# Side-chain edits at a nanobody interface with a QdtA cupin domain

The surface covered by the binder is a patch of strands, bordered by loops and a helical segment, on a bacterial sugar 3,4-ketoisomerase QdtA cupin domain-containing protein. It mixes nonpolar, polar and acidic side chains. The binder is a 113-residue nanobody (VHH).

Target sequence: MLELESVKDVYRLVNTPTASFKNQDTWTDPLVITDVIWESVLKTTKPDLIGYCHQSQTDHISMYAGDLMFVLVKNNEAYYVNLSSGDKKLLIIYPDVWHSVVNLYNDEAVFINMAKRHSTPAKNDFIQSTSPVSLNMEIINL

Starting binder: QVQLVESGGGLVQPGRSLRLSCAASGYDFDISFMAWYRQAPGKQRELVASIFSSGRANYADSVKGRFTISRDNGKNTVYLQMNSLKPEDTAVYYCNVNFSNYWGQGTQVTVSS

Modelled complex:
């Protein structure tokens, strides 16, 4: 589909004319979404973000409501992907990328994660952690 | 590497207007959260206005109704239109991306008779 932004082994951001997701794999390597998770995010009040780093999962995130800042960290680099409902964008987060989300506003935000698990979950796939690098989020105390 | 260059400041009389610009590079502007801050001598830097990638804007109470933040993604530029300027608006104005610790030189705004 139309690619807007990509960082190798970190993330892809794609822009589609519809909110669709098509399996393009051959019969021998089908894309399998293993979980569909509806995530509700209230306003972030503490800049010390808590997130996840999945070793055996790729996330496919679409916005349903509100505005969210996705914070991604790999190889000592931080990436910020700001998405809004109605953007018609899919954020794909690769394995071994620490990620978290920030809601800067008082209205509830909601995203949908169409997760693909590649193997049996690794030990740390579901353990929360703080960012592996320092993030200066102190100034979000609006 | 992120680069933010503020411009458009100056010396103006109370009640006049200025338009600040912030030219941005070194990151994907279209998916960025942008903000204007100001710092007066002896005071902490304070948030003045912010704009989400969608164009959703927020303002400090002290500037609401007088200042307008906007963005032009085609030019990788964020603006601050400052109307009805008051002496208490005197400060160095800085733009910022994604609440980063990176700060440019800023642009001085002085409002006095």
């Amino acid at each position: 589909m139309l690619e807007l932004e990509s960082v190798k082994d970190v993330y892809r951001l794609v822009n589609t004319p519809t909110a669709s997701f098509k399996n393009q794999d051959t019969w021998t390597d089908p894309l399998v979404i293993t979980d569909v998770i509806w995530e509700s995010v209230l306003k972030t009040t503490k800049p010390d973000l808590i997130g996840y780093c999945h070793q055996s999962q790729t996330d496919h995130i679409s916005m349903y409501a509100g505005d969210l800042m996705f914070v991604l960290v790999k190889n000592n680099e931080a990436y910020y992907v700001n998405l809004s409902s109605g953007d018609k964008k899919l954020l794909i987060i690769y394995p071994d990328v620490w990620h978290s989300v920030v809601n800067l506003y008082n209205d509830e935000a909601v995203f949908i994660n169409m997760a693909k698990r590649h193997s049996t979950p690794a030990k740390n796939d579901f353990i929360q952690s703080t960012s592996p690098v320092s993030l200066n989020m102190e100034i979000i105390n609006l | 590497q992120v680069q933010l260059v503020e411009s458009g400041g100056g010396l103006v009389q109370p009640g006049r207007s200025l338009r600040l610009s912030c030219a941005a590079s070194g990151y994907d502007f279209d998916i960025s959260f942008m903000a204007w801050y100001r710092q007066a001598p002896g005071k902490q830097r304070e948030l003045v206005a912010s704009i989400f990638s969608s164009g959703r804007a927020n303002y400090a109470d002290s500037v609401k109704g007088r200042f307008t933040i906007s963005r032009d993604n085609g030019k990788n530029t964020v603006y601050l239109q400052m109307n009805s300027l008051k002496p208490e608006d005197t400060a160095v104005y800085y733009c910022n991306v994604n609440f980063s610790n990176y700060w440019g030189q800023g642009t001085q705004v002085t409002v006095s008779s």

Residues are numbered sequentially along each chain, without an antibody numbering scheme. All structures and effects on binding are computed, and none is measured. Each candidate is built on the current lead, initially the starting binder.

## CDR3 and the rim of the site

Candidate 1 carries S100N in CDR3, where the serine only grazes target N136. Set against the current lead, its predicted binding is far inferior. No reliable bound arrangement emerges, a result that so marginal a contact does not explain.

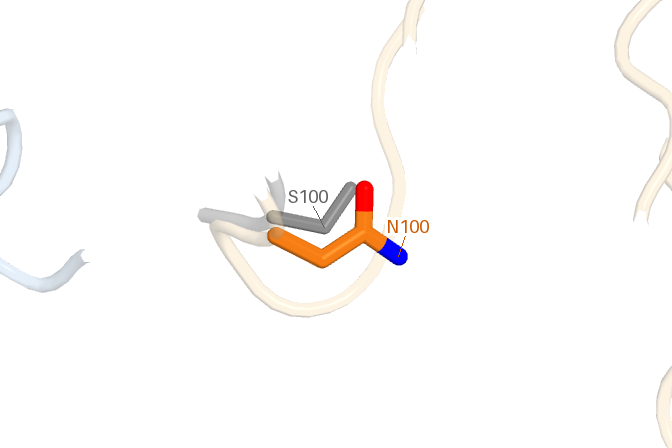
S100N laid onto the earlier pose, with the old side chain gray and the new one orange; target residues, blue in other close-ups, are too distant to be drawn. Throughout, dashed lines are the polar contacts of just the one model drawn; the text goes by what most predictions agree on, which may be fewer bonds.

## CDR1 and CDR2 around target N82

Candidate 2 alters CDR2 by F52A and N58F. Binder F52 rests on target D67, L68, N82, L104 and Y105, and binder N58 also lies against Y105. The modelled grip loosens. A52 reaches only D67, while F58 skims target K43, L104 and Y105, and binder S53 trades its hydrogen bond with N82 for one with target S84. The new ring probably fails to replace the packing of the old one, although the two edits are not separated.

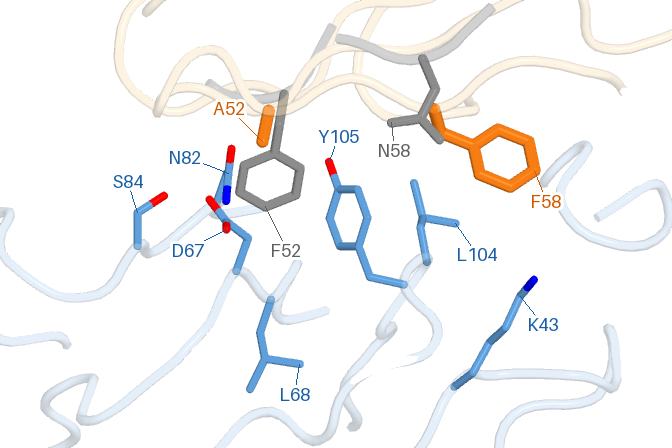
F52A and N58F, with target residues including D67, N82, L104 and Y105.

Candidate 3 pairs D28N with I31T in CDR1. Binder D28 sits near the like charge of target E5, while I31 contacts target L13 and V81 and hydrogen-bonds to N82 through its backbone. The variant is predicted to perform on par with the current lead, which is retained. N28 removes the charge clash, and T31 hydrogen-bonds to E5 but gives up the nonpolar packing, so gains and losses may cancel.

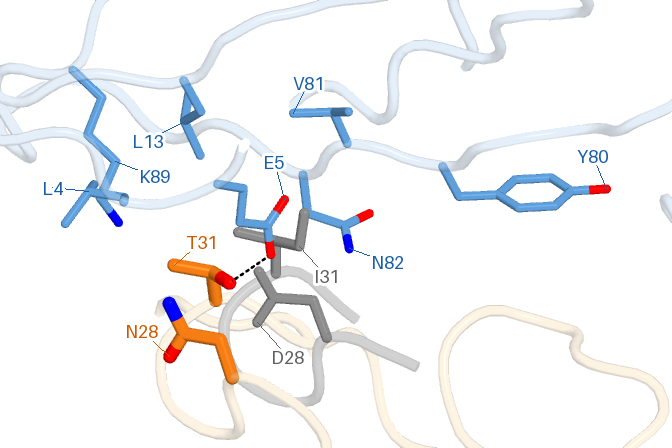
D28N and I31T, with target residues including E5, L13, V81 and N82.

## The strand face and its acidic border

Candidate 4 combines S54N in CDR2 with N98R and N101V in CDR3. S54 brushes target D67 and S84, N98 lies on target Y80 and hydrogen-bonds to N82, and N101 hydrogen-bonds to target N136. The computed effect is strongly unfavorable, leaving no credible complex. A long, charged arginine may fit poorly against the strands, but any of the edits could contribute.

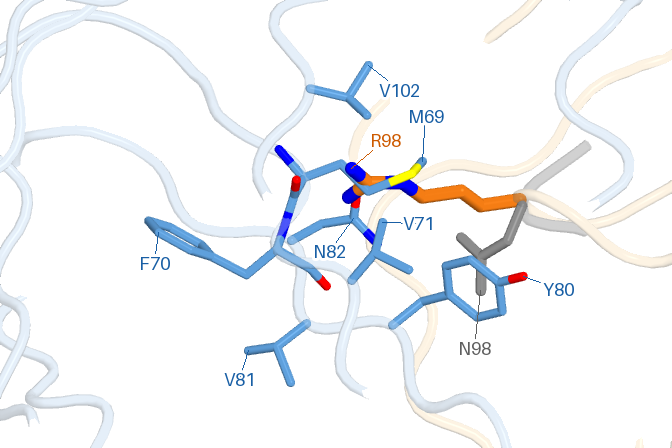
N98R laid onto the earlier pose, with target residues including M69, Y80 and N82.

Candidate 5 makes R56Y in CDR2, where the arginine forms salt bridges with target D67 and D107 and leans on Y105. With this edit, predicted binding goes down sharply. The binder's placement becomes uncertain, presumably because tyrosine offers no positive charge to the two carboxylates.

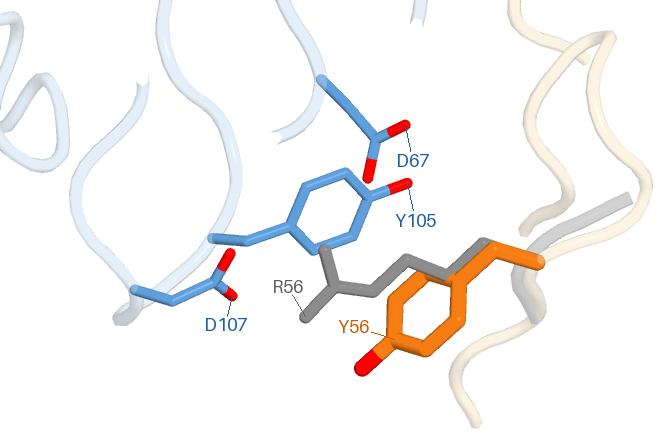
R56Y laid onto the earlier pose beside target D67, Y105 and D107.

Candidate 6 replaces the same salt-bridging arginine by R56D and adds F99L in CDR3, where the ring nestles among target M69, L104, M137, I139 and I140. It is expected to come out far behind the current lead. No dependable pose is found. Aspartate would likely be repelled by the acidic pair, and the leucine's share is unknown.

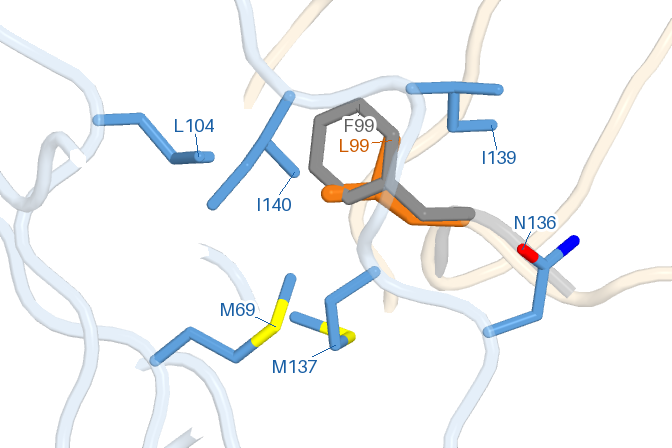
F99L laid onto the earlier pose, with target residues including M69, L104 and I139.

Candidate 7 joins S32G and F33W in CDR1 with R56I. S32 lightly contacts target N82, F33 covers target M69 and L104, and R56 bridges the acidic pair. Its computed binding is far inferior to that of the current lead, with no well-defined docking. Losing the charge may suffice, though a more flexible backbone and a bulkier ring could add to the cost.

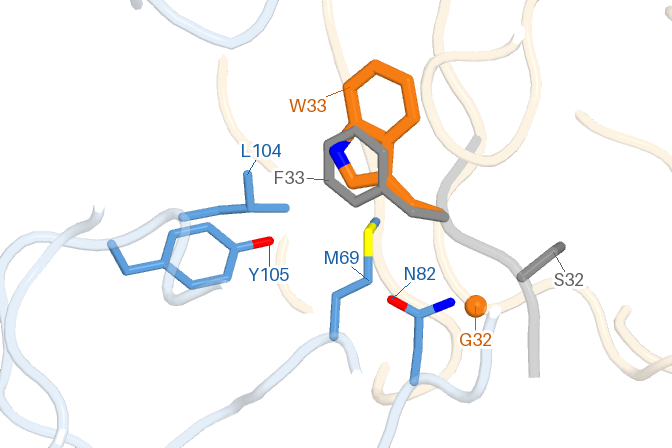
F33W and S32G laid onto the earlier pose near target M69, N82, L104 and Y105.

## The loop periphery and the nonpolar patch

Candidate 8 introduces D30S in CDR1 and N101S in CDR3. D30 has no persistent partner on the target, whereas N101 touches and hydrogen-bonds to target N136. The predicted grip tightens, and this becomes the current lead. Neither serine holds a stable contact, but binder I31 shifts from target V81 to L4 and K89, losing a backbone hydrogen bond, and F33 gains contact with N82. Binder D28 also no longer lies near target E5. Less repulsion and a resettled CDR1 may be responsible, though neither edit can be credited alone.

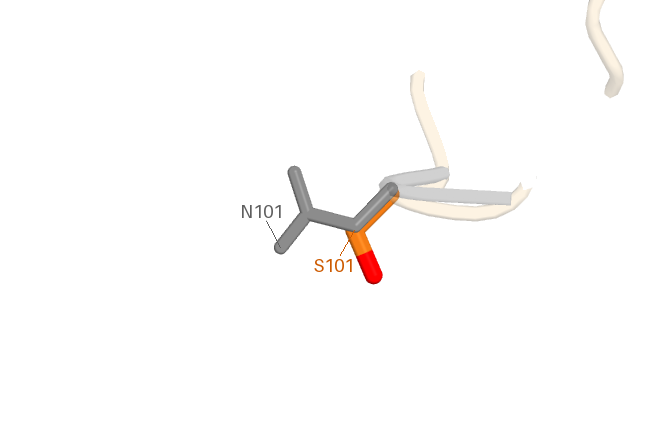
N101S, with the old binder laid onto the new pose and no target residue close enough to draw.

Candidate 9 carries F33K with the CDR2 edits S50N and S54D. F33 now sits against target M69, N82 and I139, S50 grazes I139 and L142, and S54 hydrogen-bonds to D67. The variant is modelled to perform far worse than the current lead and cannot be placed reliably. Lysine on a nonpolar patch and aspartate beside D67 are both plausible liabilities.

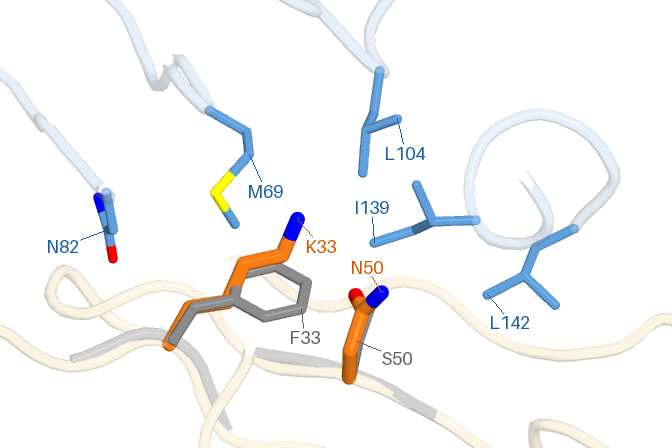
F33K and S50N laid onto the earlier pose, with target residues including M69, I139 and L142.

Candidate 10 makes Y27F, removing the hydroxyl from a CDR1 residue that just reaches target E5. The predicted effect is favorable, and the edit is carried forward. F27 makes no lasting target contact, while binder S54 gains a hydrogen bond to target S84. Local contacts do not explain the benefit, which may be indirect.

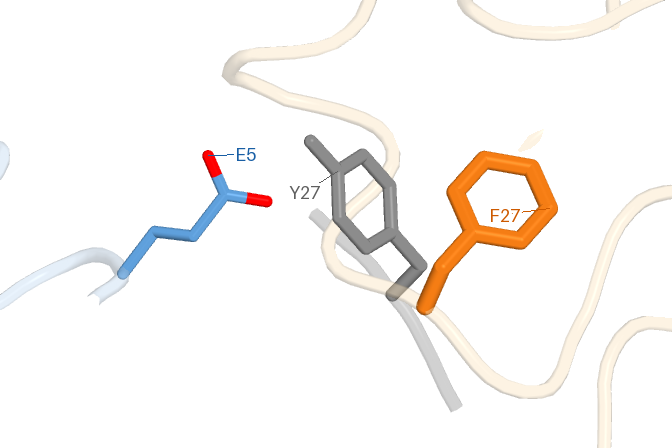
Y27F beside target E5.

## CDR2 and CDR3 across the center of the site

Candidate 11 combines S53P, F99M and S100N. In the current lead, S53 hydrogen-bonds to target N82, F99 lies against target Y80, N136 and I139, and S100 has no regular partner. Predicted binding goes up, and all three edits are kept. P53 rests on N82, M99 fits against M69, Y80 and I139, and N100 makes no sustained contact. Binder N98 gains a hydrogen bond to N82, while framework Y37 loses one to target E138.

Proline may steady CDR2, and flexible methionine may suit the nonpolar patch, but neither effect is isolated. S100N, very costly alone in the starting binder, appears to depend on its context.

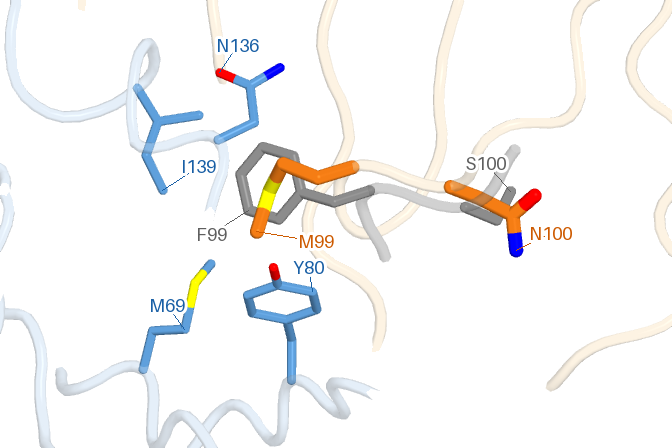
F99M and S100N with target M69, Y80, N136 and I139.

Candidate 12 carries I31L, F52Q and S54H. I31 contacts target E5 and bonds through its backbone to N82, F52 spans target D67, L68, M69, N82 and Y105, and S54 hydrogen-bonds to D67. The prediction puts it far behind the current lead. H54 preserves the D67 bond, but the L31 backbone bonds to target K89 instead. Q52 touches D67 and hydrogen-bonds to Y105, and binder F33 and P53 lose their packing on M69 and N82, respectively. Removal of the central ring is a likely contributor.

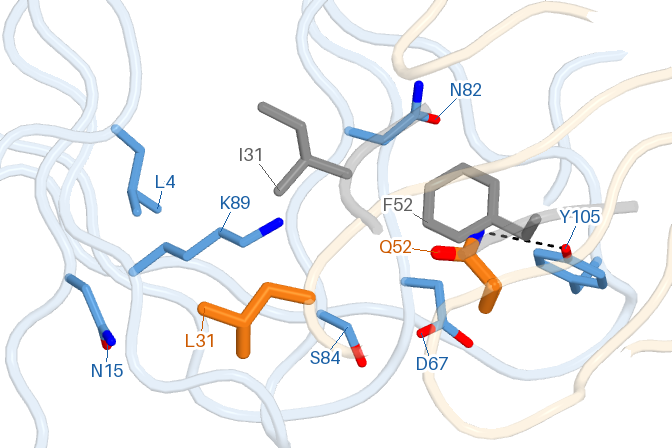
F52Q and I31L, with target residues including D67, N82, K89 and Y105.

Candidate 13 changes that same broadly packed ring alone, by F52L. Its modelled binding is far inferior to that of the current lead. L52 retains only target D67 and Y105, and binder I31, S54 and N98 lose hydrogen bonds to the target. Hydrophobicity alone seems insufficient, and the flat ring may help seat all three loops. Size is not the whole explanation, since alanine cost less in an earlier background alongside N58F.

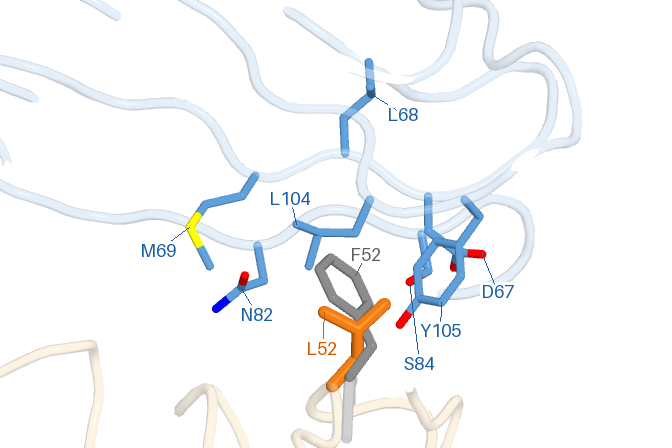
F52L, with target residues including D67, L68, M69, N82 and Y105.

Candidate 14 alters the binder by P53Y, A57W and M99R. P53 lies on target N82, A57 in CDR2 skims Y105, and M99 contacts M69, Y80 and I139. The computed grip loosens greatly, and no trustworthy pose remains. The large aromatics may crowd CDR2, and arginine would bring charge onto a largely nonpolar surface.

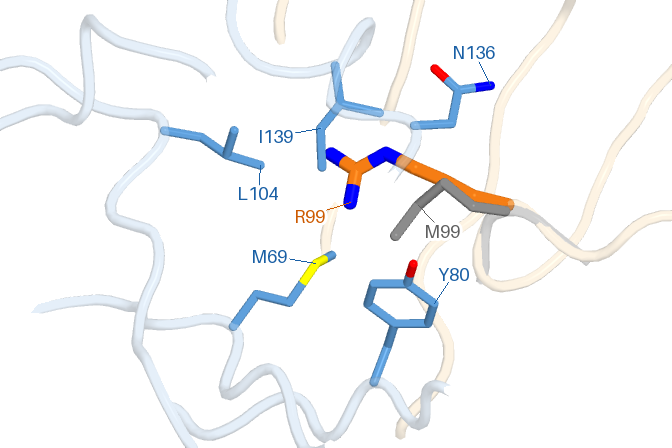
M99R laid onto the earlier pose, with target residues including M69, Y80 and I139.

Candidate 15 makes R56M. The arginine pairs with target D67 and D107, lies along Y105 and makes a backbone hydrogen bond to it. The variant is predicted to perform far worse than the current lead, with its position unresolved. Methionine keeps a long, flexible side chain, which again points to charge as the missing feature.

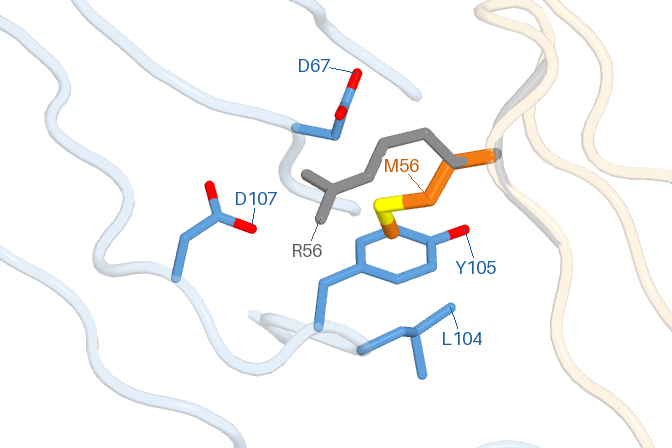
R56M laid onto the earlier pose near target D67, L104, Y105 and D107.

## The interface as a whole

The best design overall is candidate 11, which carries Y27F, D30S, S53P, F99M, S100N and N101S. It is predicted to bind far better than the starting binder, and its interface is modelled with confidence.

Final binder: QVQLVESGGGLVQPGRSLRLSCAASGFDFSISFMAWYRQAPGKQRELVASIFPSGRANYADSVKGRFTISRDNGKNTVYLQMNSLKPEDTAVYYCNVNMNSYWGQGTQVTVSS

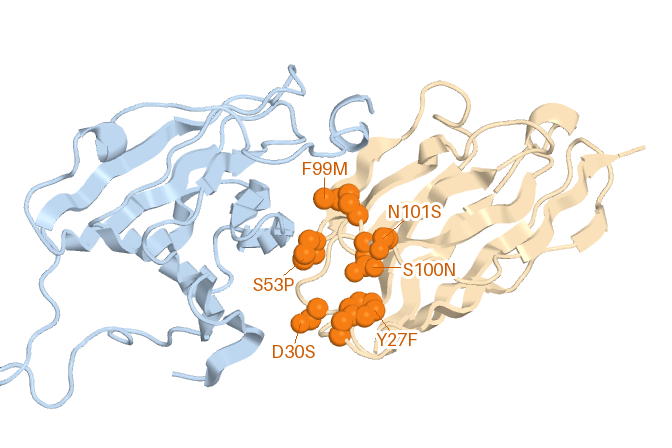
The final complex, with the target pale blue, the binder pale orange and side chains that differ from the start as orange spheres.

The predictions favor a binder anchored by CDR2, with arginine at position 56 to pair with target D67 and D107, and phenylalanine at 52 to span the surface between N82 and Y105. Single edits support both preferences. Combined edits suggest, less firmly, nonpolar side chains at binder positions 33 and 99 over target M69 and I139. They also suggest compact, uncharged residues nearby: binder P53 and N98 against target N82, which the I31 backbone also engages, and S54 beside target D67. At the CDR1 edge, phenylalanine is preferred to tyrosine at 27.

The predictions disfavor removing the charge at 56 or the ring at 52. They also argue, more tentatively, against charges on the nonpolar patch, acids facing target D67, and added bulk at binder positions 53, 57 and 98.